Designing a minibinder against a Bacillales kinase

The target is a kinase from Bacillales, or possibly one domain of it. The site spans strand residues such as H13, K18 and N71, loop residues such as K15, D46, R61 and K78, and helical S75 and V76, so it is polar and rich in basic side chains. Every structure and binding outcome here is computed rather than measured.

Target sequence: MATFLLGDYVTAHYKTGKYIGEIAEDRGHVYVVKVLAVLKHPQQGDLHNPGQTENVFFHQRKALSFSEKANVSKSVVKPFNGDIPDYQQSLKQAVDQLKNKLQKDNAFNQKATRQLEQLEQQYFG

Starting binder, 85 residues: GNLTPAEAGLSPDTLWDILFYEPQEELDRILARFSDPSLRRQLRALRRKARRTLRKMERAGEDDDDDDIITKSLSDIEREIRRLQ

Co-folded model of the target and the binder:
């Protein structure tokens, strides 16, 4: 298992999102990671069994902000050795990547895309 | 009683951290605060799902963690945590 020191650059998952960050704290069984860039934007809505017919609240999920800190499992933190992209540019790219994955025309993807479009207004104005 | 996680002061993020990261002894101590056997059973089931998902993520390559199964499991766990509040 790789061991990291304060200030090391890593990739880490937080919930359904994935980020580049730096180790800010070692709390024993977790690292605290400070977010520097977004690699994967969080999923929108709840992924249900296709047989579900009830309408449920369709949750919007923001990406972690620049410099926001999150607890992550040490076992899934991996070294990051590349150039750290600009946060805003990485966020835009992550939103675009998720929108591309949602291009199949179905009700779930339409709702998820609508949430991402709302988030784009909040992120980029 | 009928103490809920929210009434016990366990935010959704706190529950996430407990289910994914805390040692079993800490989880057991937290579960002892809830007298509802159904709630305890559901939290234990979510713990097992969270740990299985972590093992899949650990074994996944750097580029393969976009697996739909892993993503759906993480989303399901977050949804269930909100429902149990």
């Amino acid at each position: 298992m790789a061991t990291f020191l304060l200030g090391d650059y890593v990739t880490a998952h937080y919930k359904t999102g994935k980020y580049i960050g730096e180790i800010a704290e070692d709390r024993g069984h977790v690292y605290v990671v400070k977010v520097l860039a977004v690699l994967k934007h969080p999923q929108q809505g709840d992924l249900h069994n296709p047989g579900q017919t009830e309408n449920v609240f369709f949750h919007q999920r923001k990406a972690l902000s620049f410099s926001e800190k999150a607890n992550v499992s040490k076992s899934v933190v991996k070294p990051f050795n590349g150039d750290i992209p600009d946060y805003q540019q990485s966020l835009k790219q992550a939103v675009d990547q998720l929108k591309n994955k949602l291009q199949k025309d179905n009700a779930f993807n339409q709702k998820a895309t609508r949430q991402l479009e709302q988030l784009e207004q909040q992120y980029f104005g | 009683g009928n103490l809920t996680p929210a009434e016990a002061g366990l935010s959704p993020d706190t529950l996430w951290d407990i289910l994914f990261y805390e040692p079993q002894e800490e989880l057991d101590r937290i579960l002892a605060r809830f007298s509802d056997p159904s709630l305890r059973r559901q939290l234990r089931a979510l713990r097992r799902k969270a740990r299985r998902t972590l093992r899949k993520m650990e074994r996944a390559g750097e580029d393969d963690d976009d697996d739909d199964i892993i993503t759906k499991s993480l989303s399901d766990i977050e949804r269930e945590i909100r429902r149990l509040q």

Each candidate mutates the baseline, the best design so far, which changes only when a candidate beats it. Mutations are always in the binder.

1. E22->N and E62->L change two loop glutamates: E22 hydrogen bonds to target H29, while E62 grazes target K18 and K78. Against the baseline, the pair leaves predicted affinity about level. L62 packs on target H13 and makes a backbone hydrogen bond to K18, but N22 nearly loses H29 and binder D66 loses its salt bridge to target K40. These changes may cancel.

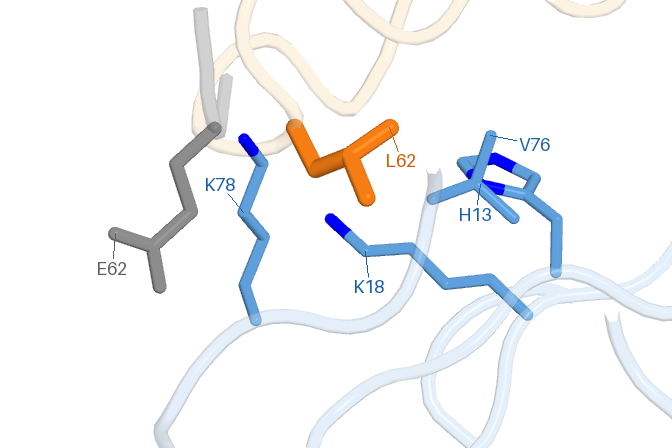
E62->L near target H13, K18 and K78, with the old side chain gray, the new one orange and target residues blue. Throughout, dashed lines are the polar contacts of just the one model drawn; the description keeps to bonds found in a majority of the models.

2. D17->V replaces a hydrogen bond partner of target N71 in helix 1, and R79->L replaces a helix 4 arginine lying against target D46 and H48. The variant is predicted to bind more weakly. Its placement is uncertain, so new contacts are unknown, though hydrophobic side chains may suit these polar neighbors poorly.

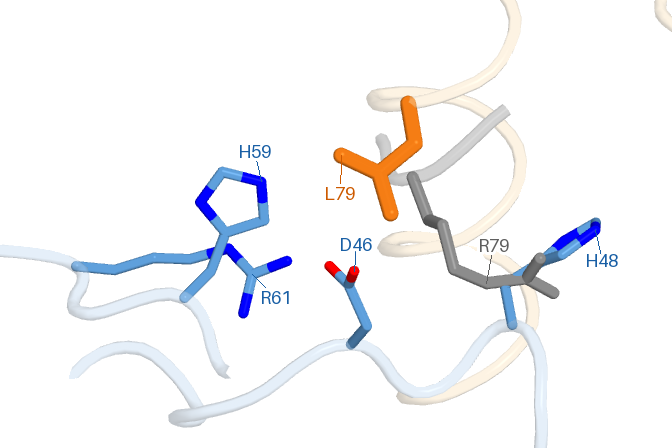
R79->L with target D46, H48, H59 and R61.

3. G61->N, K72->Q and E78->N come together. Loop residue G61 brushes target K78; in helix 4, K72 rests on target L47 and E78 forms salt bridges with target K15 and R61. The computed outcome is a loss, with no reliable binding position. Removing E78's charge is a plausible cause, but it is not tested alone.

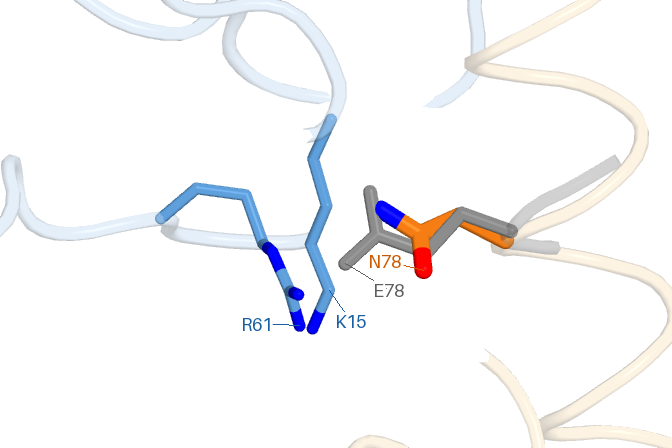
E78->N with target K15 and R61.

4. D13->S, E58->K and E78->R replace three acids. D13 and E78 both pair with target K15, E78 also with R61, and E58 in helix 3 lies on target S75. Together they sharply lower predicted affinity. The complex cannot be modelled confidently, but a more positive binder probably suits this basic surface badly.

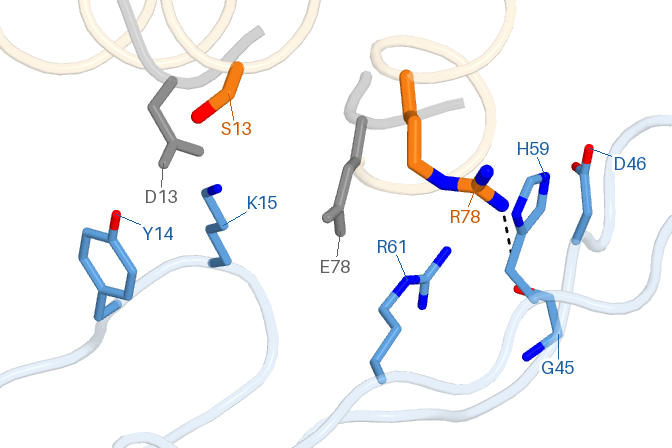
E78->R and D13->S with target K15, D46 and R61.

5. T71->I and R79->G both sit in helix 4, where T71 contacts target Q43 and L47, and R79 contacts target D46 and H48. The modelled variant binds tighter and becomes the baseline. I71 packs on target T16 and Q43, G79 makes little contact, and binder R83 gains a salt bridge to D46, although a few contacts elsewhere go. A greasier side chain beside a smaller one may seat the helix better; neither earns separate credit.

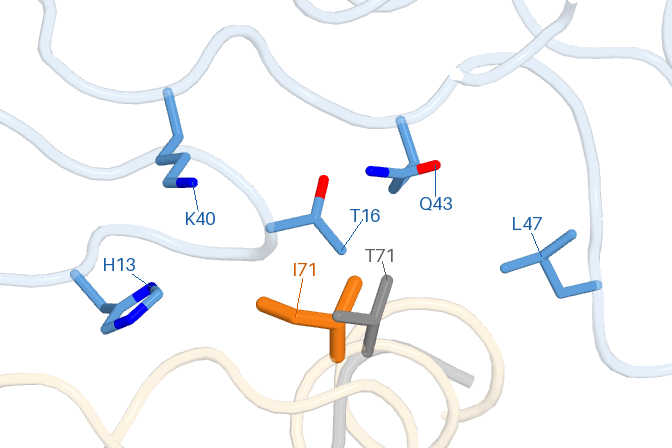
T71->I with target T16, Q43 and L47.

6. A60->G and G79->L alter residues that only skim the target, A60 at K78 and G79 at D46 and R61. The predicted result is a loss. G60 stays marginal, while L79 packs on target D46 and H59. Binder S75 and R82 gain hydrogen bonds, but R83 loses its bridge to D46, so leucine may get in the way of that pairing.

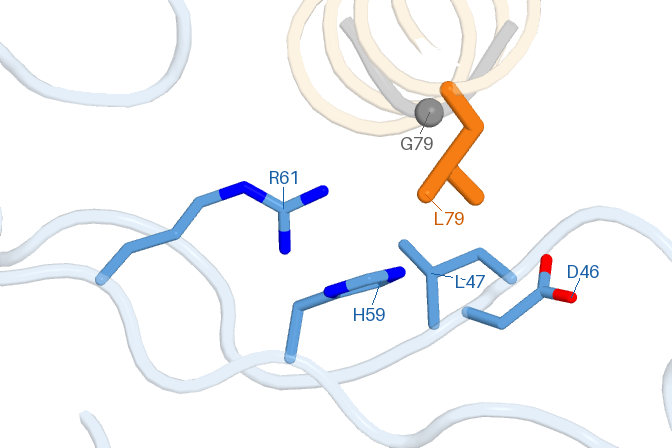
G79->L with target D46, H59 and R61.

7. E22->Y and D66->W introduce aromatics where E22 grazes target H29 and D66, in helix 4, pairs with target K40. Computed affinity stays near baseline. Y22 finds no lasting partner, and W66 packs on target H13 and V76 while binder M57 loses H13. Tryptophan seems to exchange one set of contacts for another.

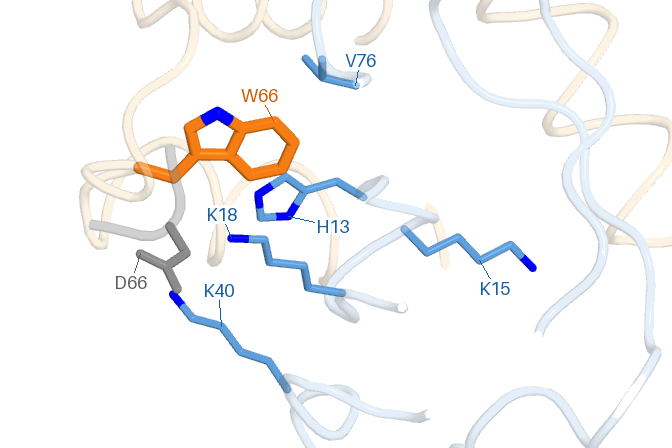
D66->W with target H13, K40 and V76.

8. L54->A, S75->N and G79->R span helices 3 and 4. L54 packs on target S73, binder S75 on target L47, and G79 sits lightly by target D46 and R61. The variant is expected to bind far more weakly, and its placement is doubtful. Lost packing at 54 or crowding along helix 4 could be responsible.

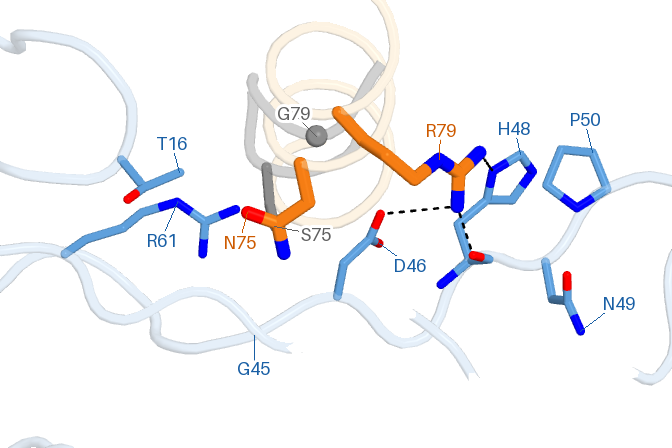
S75->N and G79->R with target D46, H48 and R61.

9. Y21->N shrinks a helix 1 residue that lies across target V30, N71, V72 and S73. The prediction is a gain, and N21 is carried forward. It keeps the V30 contact and hydrogen bonds to the backbone of N71 and S73. Binder residues 57, 58 and 60 gain backbone hydrogen bonds to target K78, while D17, D66 and E78 each give up a polar contact. The small amide likely matches the strand's exposed backbone better than a ring does.

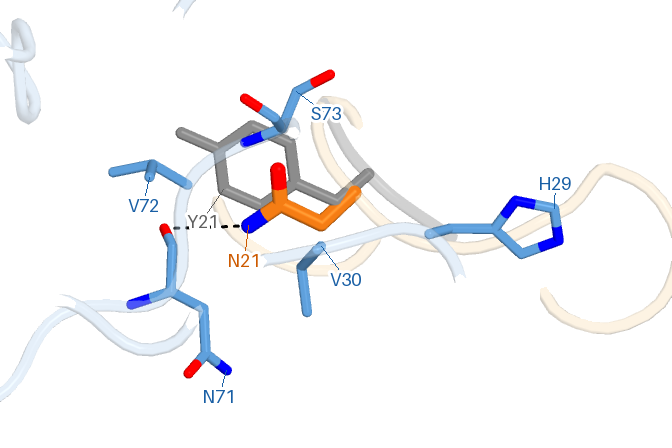
Y21->N with target V30, N71, V72 and S73.

10. D13->K reverses the charge of the helix 1 residue paired with target K15. This lowers predicted affinity. The salt bridge disappears and K13 only brushes target Y14, which suggests that K15 needs an acidic partner here.

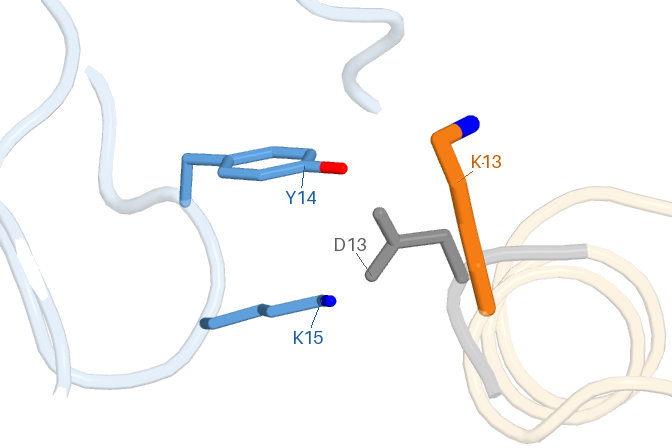
D13->K with target Y14 and K15.

11. E58->W replaces a residue that lies on target S75 and makes a backbone hydrogen bond to K78, and I70->H replaces helix 4 packing on target H13. The variant binds more weakly in the model. W58 reaches target M1 and S75, but H70 has no stable contact, binder I71 leaves H13, and D64 loses its bridge to target K40. Looser packing around H13 may outweigh what the tryptophan adds.

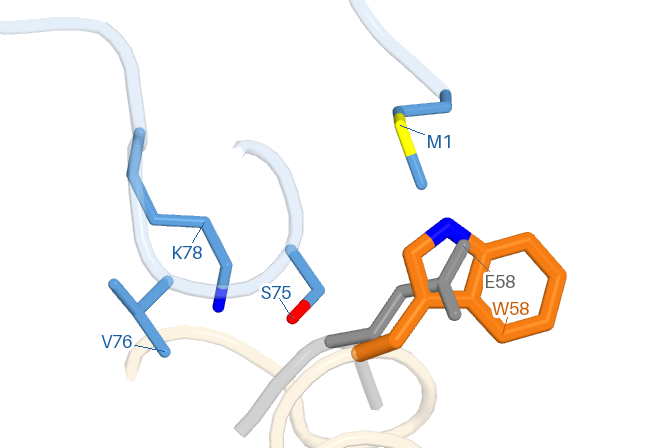
E58->W with target M1, S75 and K78.

12. R59->K swaps basic residues at a helix 3 position that scarcely reaches target K78. The computed outcome is a wash. K59 is just as peripheral, which probably explains the tolerance.

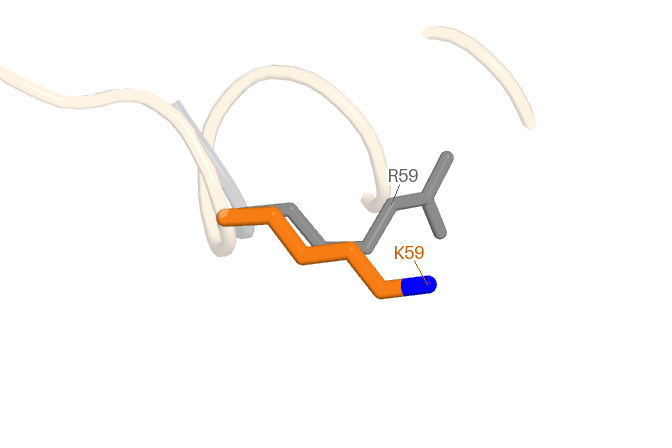
R59->K, with no target residue near enough to draw.

13. A60->I enlarges a loop residue that now makes a backbone hydrogen bond to target K78. Predicted affinity stays about the same. I60 only grazes K78, and binder D67, I70 and I71 lose contact with target H13. The contacts do not explain why this costs so little.

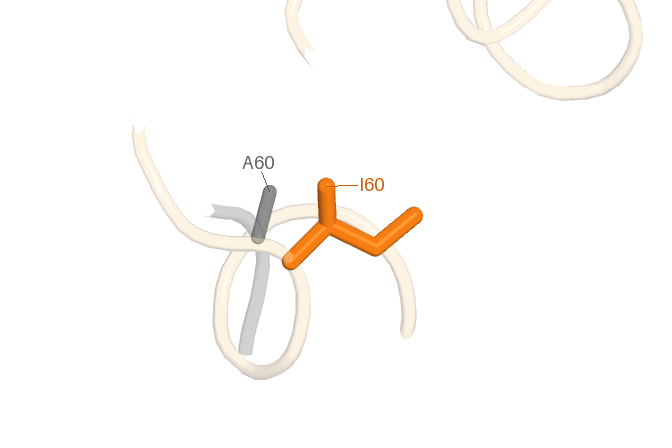
A60->I, with no target residue in drawing range.

14. L54->M changes a helix 3 residue that now rests on target V76. The variant is predicted to bind tighter and becomes the baseline. M54 also packs on V76, and binder I71 gains contact with target K40. Flexible methionine may fit the valine more comfortably, though the contacts change little.

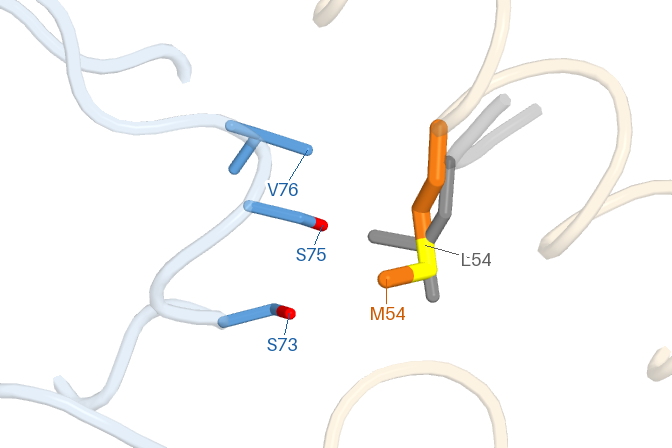
L54->M with target S73, S75 and V76.

15. N21->Y and G79->E replace the asparagine bonded to the backbone of target N71 and S73, and the glycine just touching target D46 and H48. The predicted outcome is a large loss, with no trustworthy placement. Tyrosine undoes an earlier gain, and glutamate could add repulsion from D46.

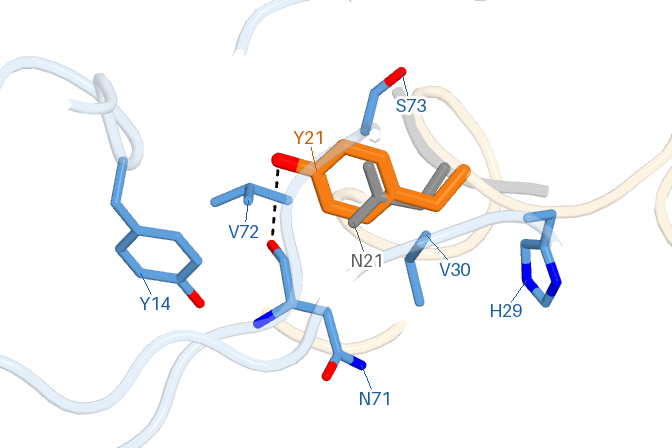
N21->Y with target V30, N71 and S73.

16. S35->R alters a loop residue with no regular target contact, and M54->A trims the side chain on target V76. The pair lowers computed affinity. R35 finds no partner and A54 hardly reaches V76, so lost hydrophobic packing is the likelier cause.

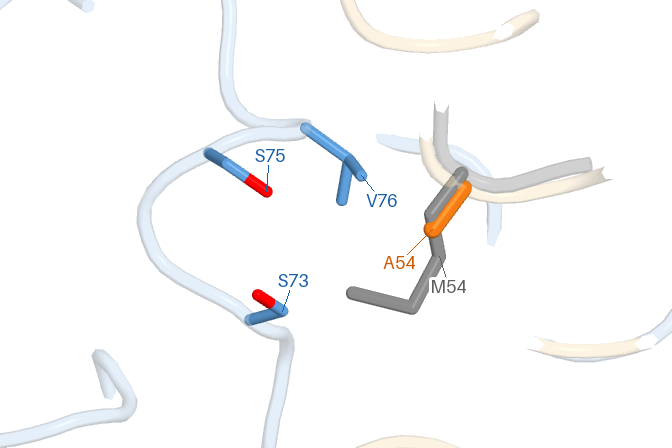
M54->A with target S73, S75 and V76.

17. E80->N neutralizes a helix 4 residue without a steady target partner. Variant and baseline are predicted to bind about equally. N80 stays uninvolved too, so this charge seems dispensable.

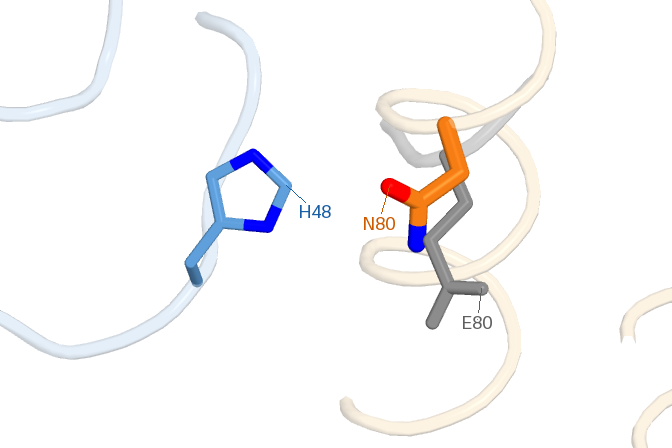
E80->N with target H48.

18. W16->Y, A60->L and E62->D come together. W16 in helix 1 lies on target K15, A60 makes its backbone hydrogen bond to target K78, and E62 has no lasting contact. The modelled outcome is a gain, and all three are kept. Y16 packs on target Y14 and K15 and hydrogen bonds to the K15 backbone, L60 keeps the K78 bond, and D62 forms salt bridges with target K18 and K78. The new polar contacts plausibly help, but no mutation is isolated.

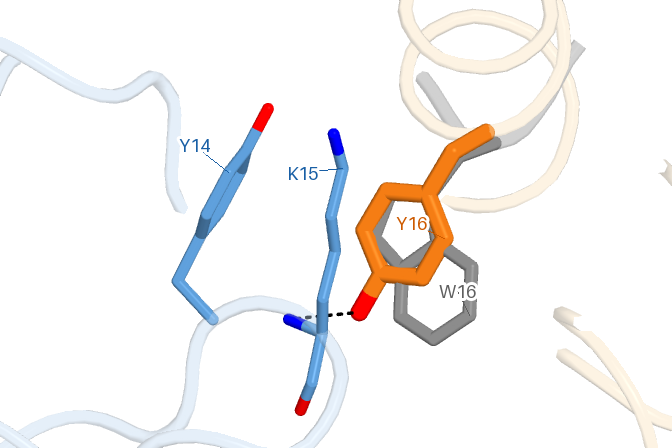
W16->Y with target Y14 and K15.

That candidate is the best overall, carrying W16->Y, Y21->N, L54->M, A60->L, E62->D, T71->I and R79->G. It is predicted to bind far better than the start, with a confidently modelled interface.

Final binder: GNLTPAEAGLSPDTLYDILFNEPQEELDRILARFSDPSLRRQLRALRRKARRTMRKMERLGDDDDDDDIIIKSLSDIEGEIRRLQ

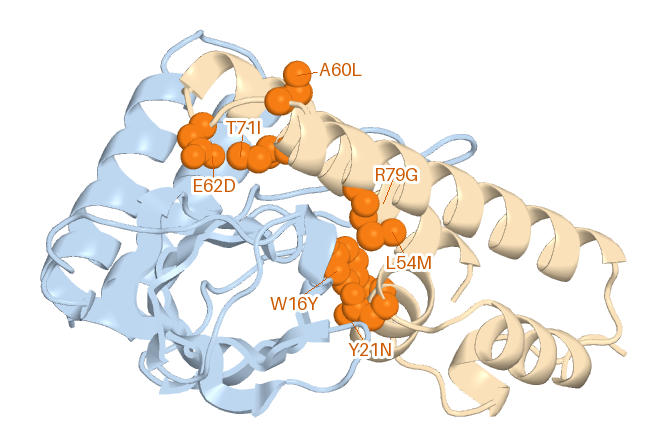
The final complex, with the target pale blue, the binder pale orange and side chains that differ from the start as orange spheres.

For this target, the predictions favor acids facing its basic residues: binder D13 at K15, D62 at K18 and K78, D64 and D67 at K40, D68 at K101, and E78 at R61. They favor hydrophobic packing between these, with binder M54 and M57 on target V76, and I70, I71 and L74 around target H13. In helix 1, asparagine at 21 and tyrosine at 16 hydrogen bond to the target's backbone. Single mutations most directly support D13, N21 and M54, while positions 59, 60 and 80 tolerate the swaps tested alone.

The predictions argue against lysine at binder position 13 and a return to tyrosine at 21. With less certainty, since these changes come in combination, avoid removing the acid at 78, shrinking 54 to alanine, putting histidine at 70, or replacing glycine at 79 with a larger residue.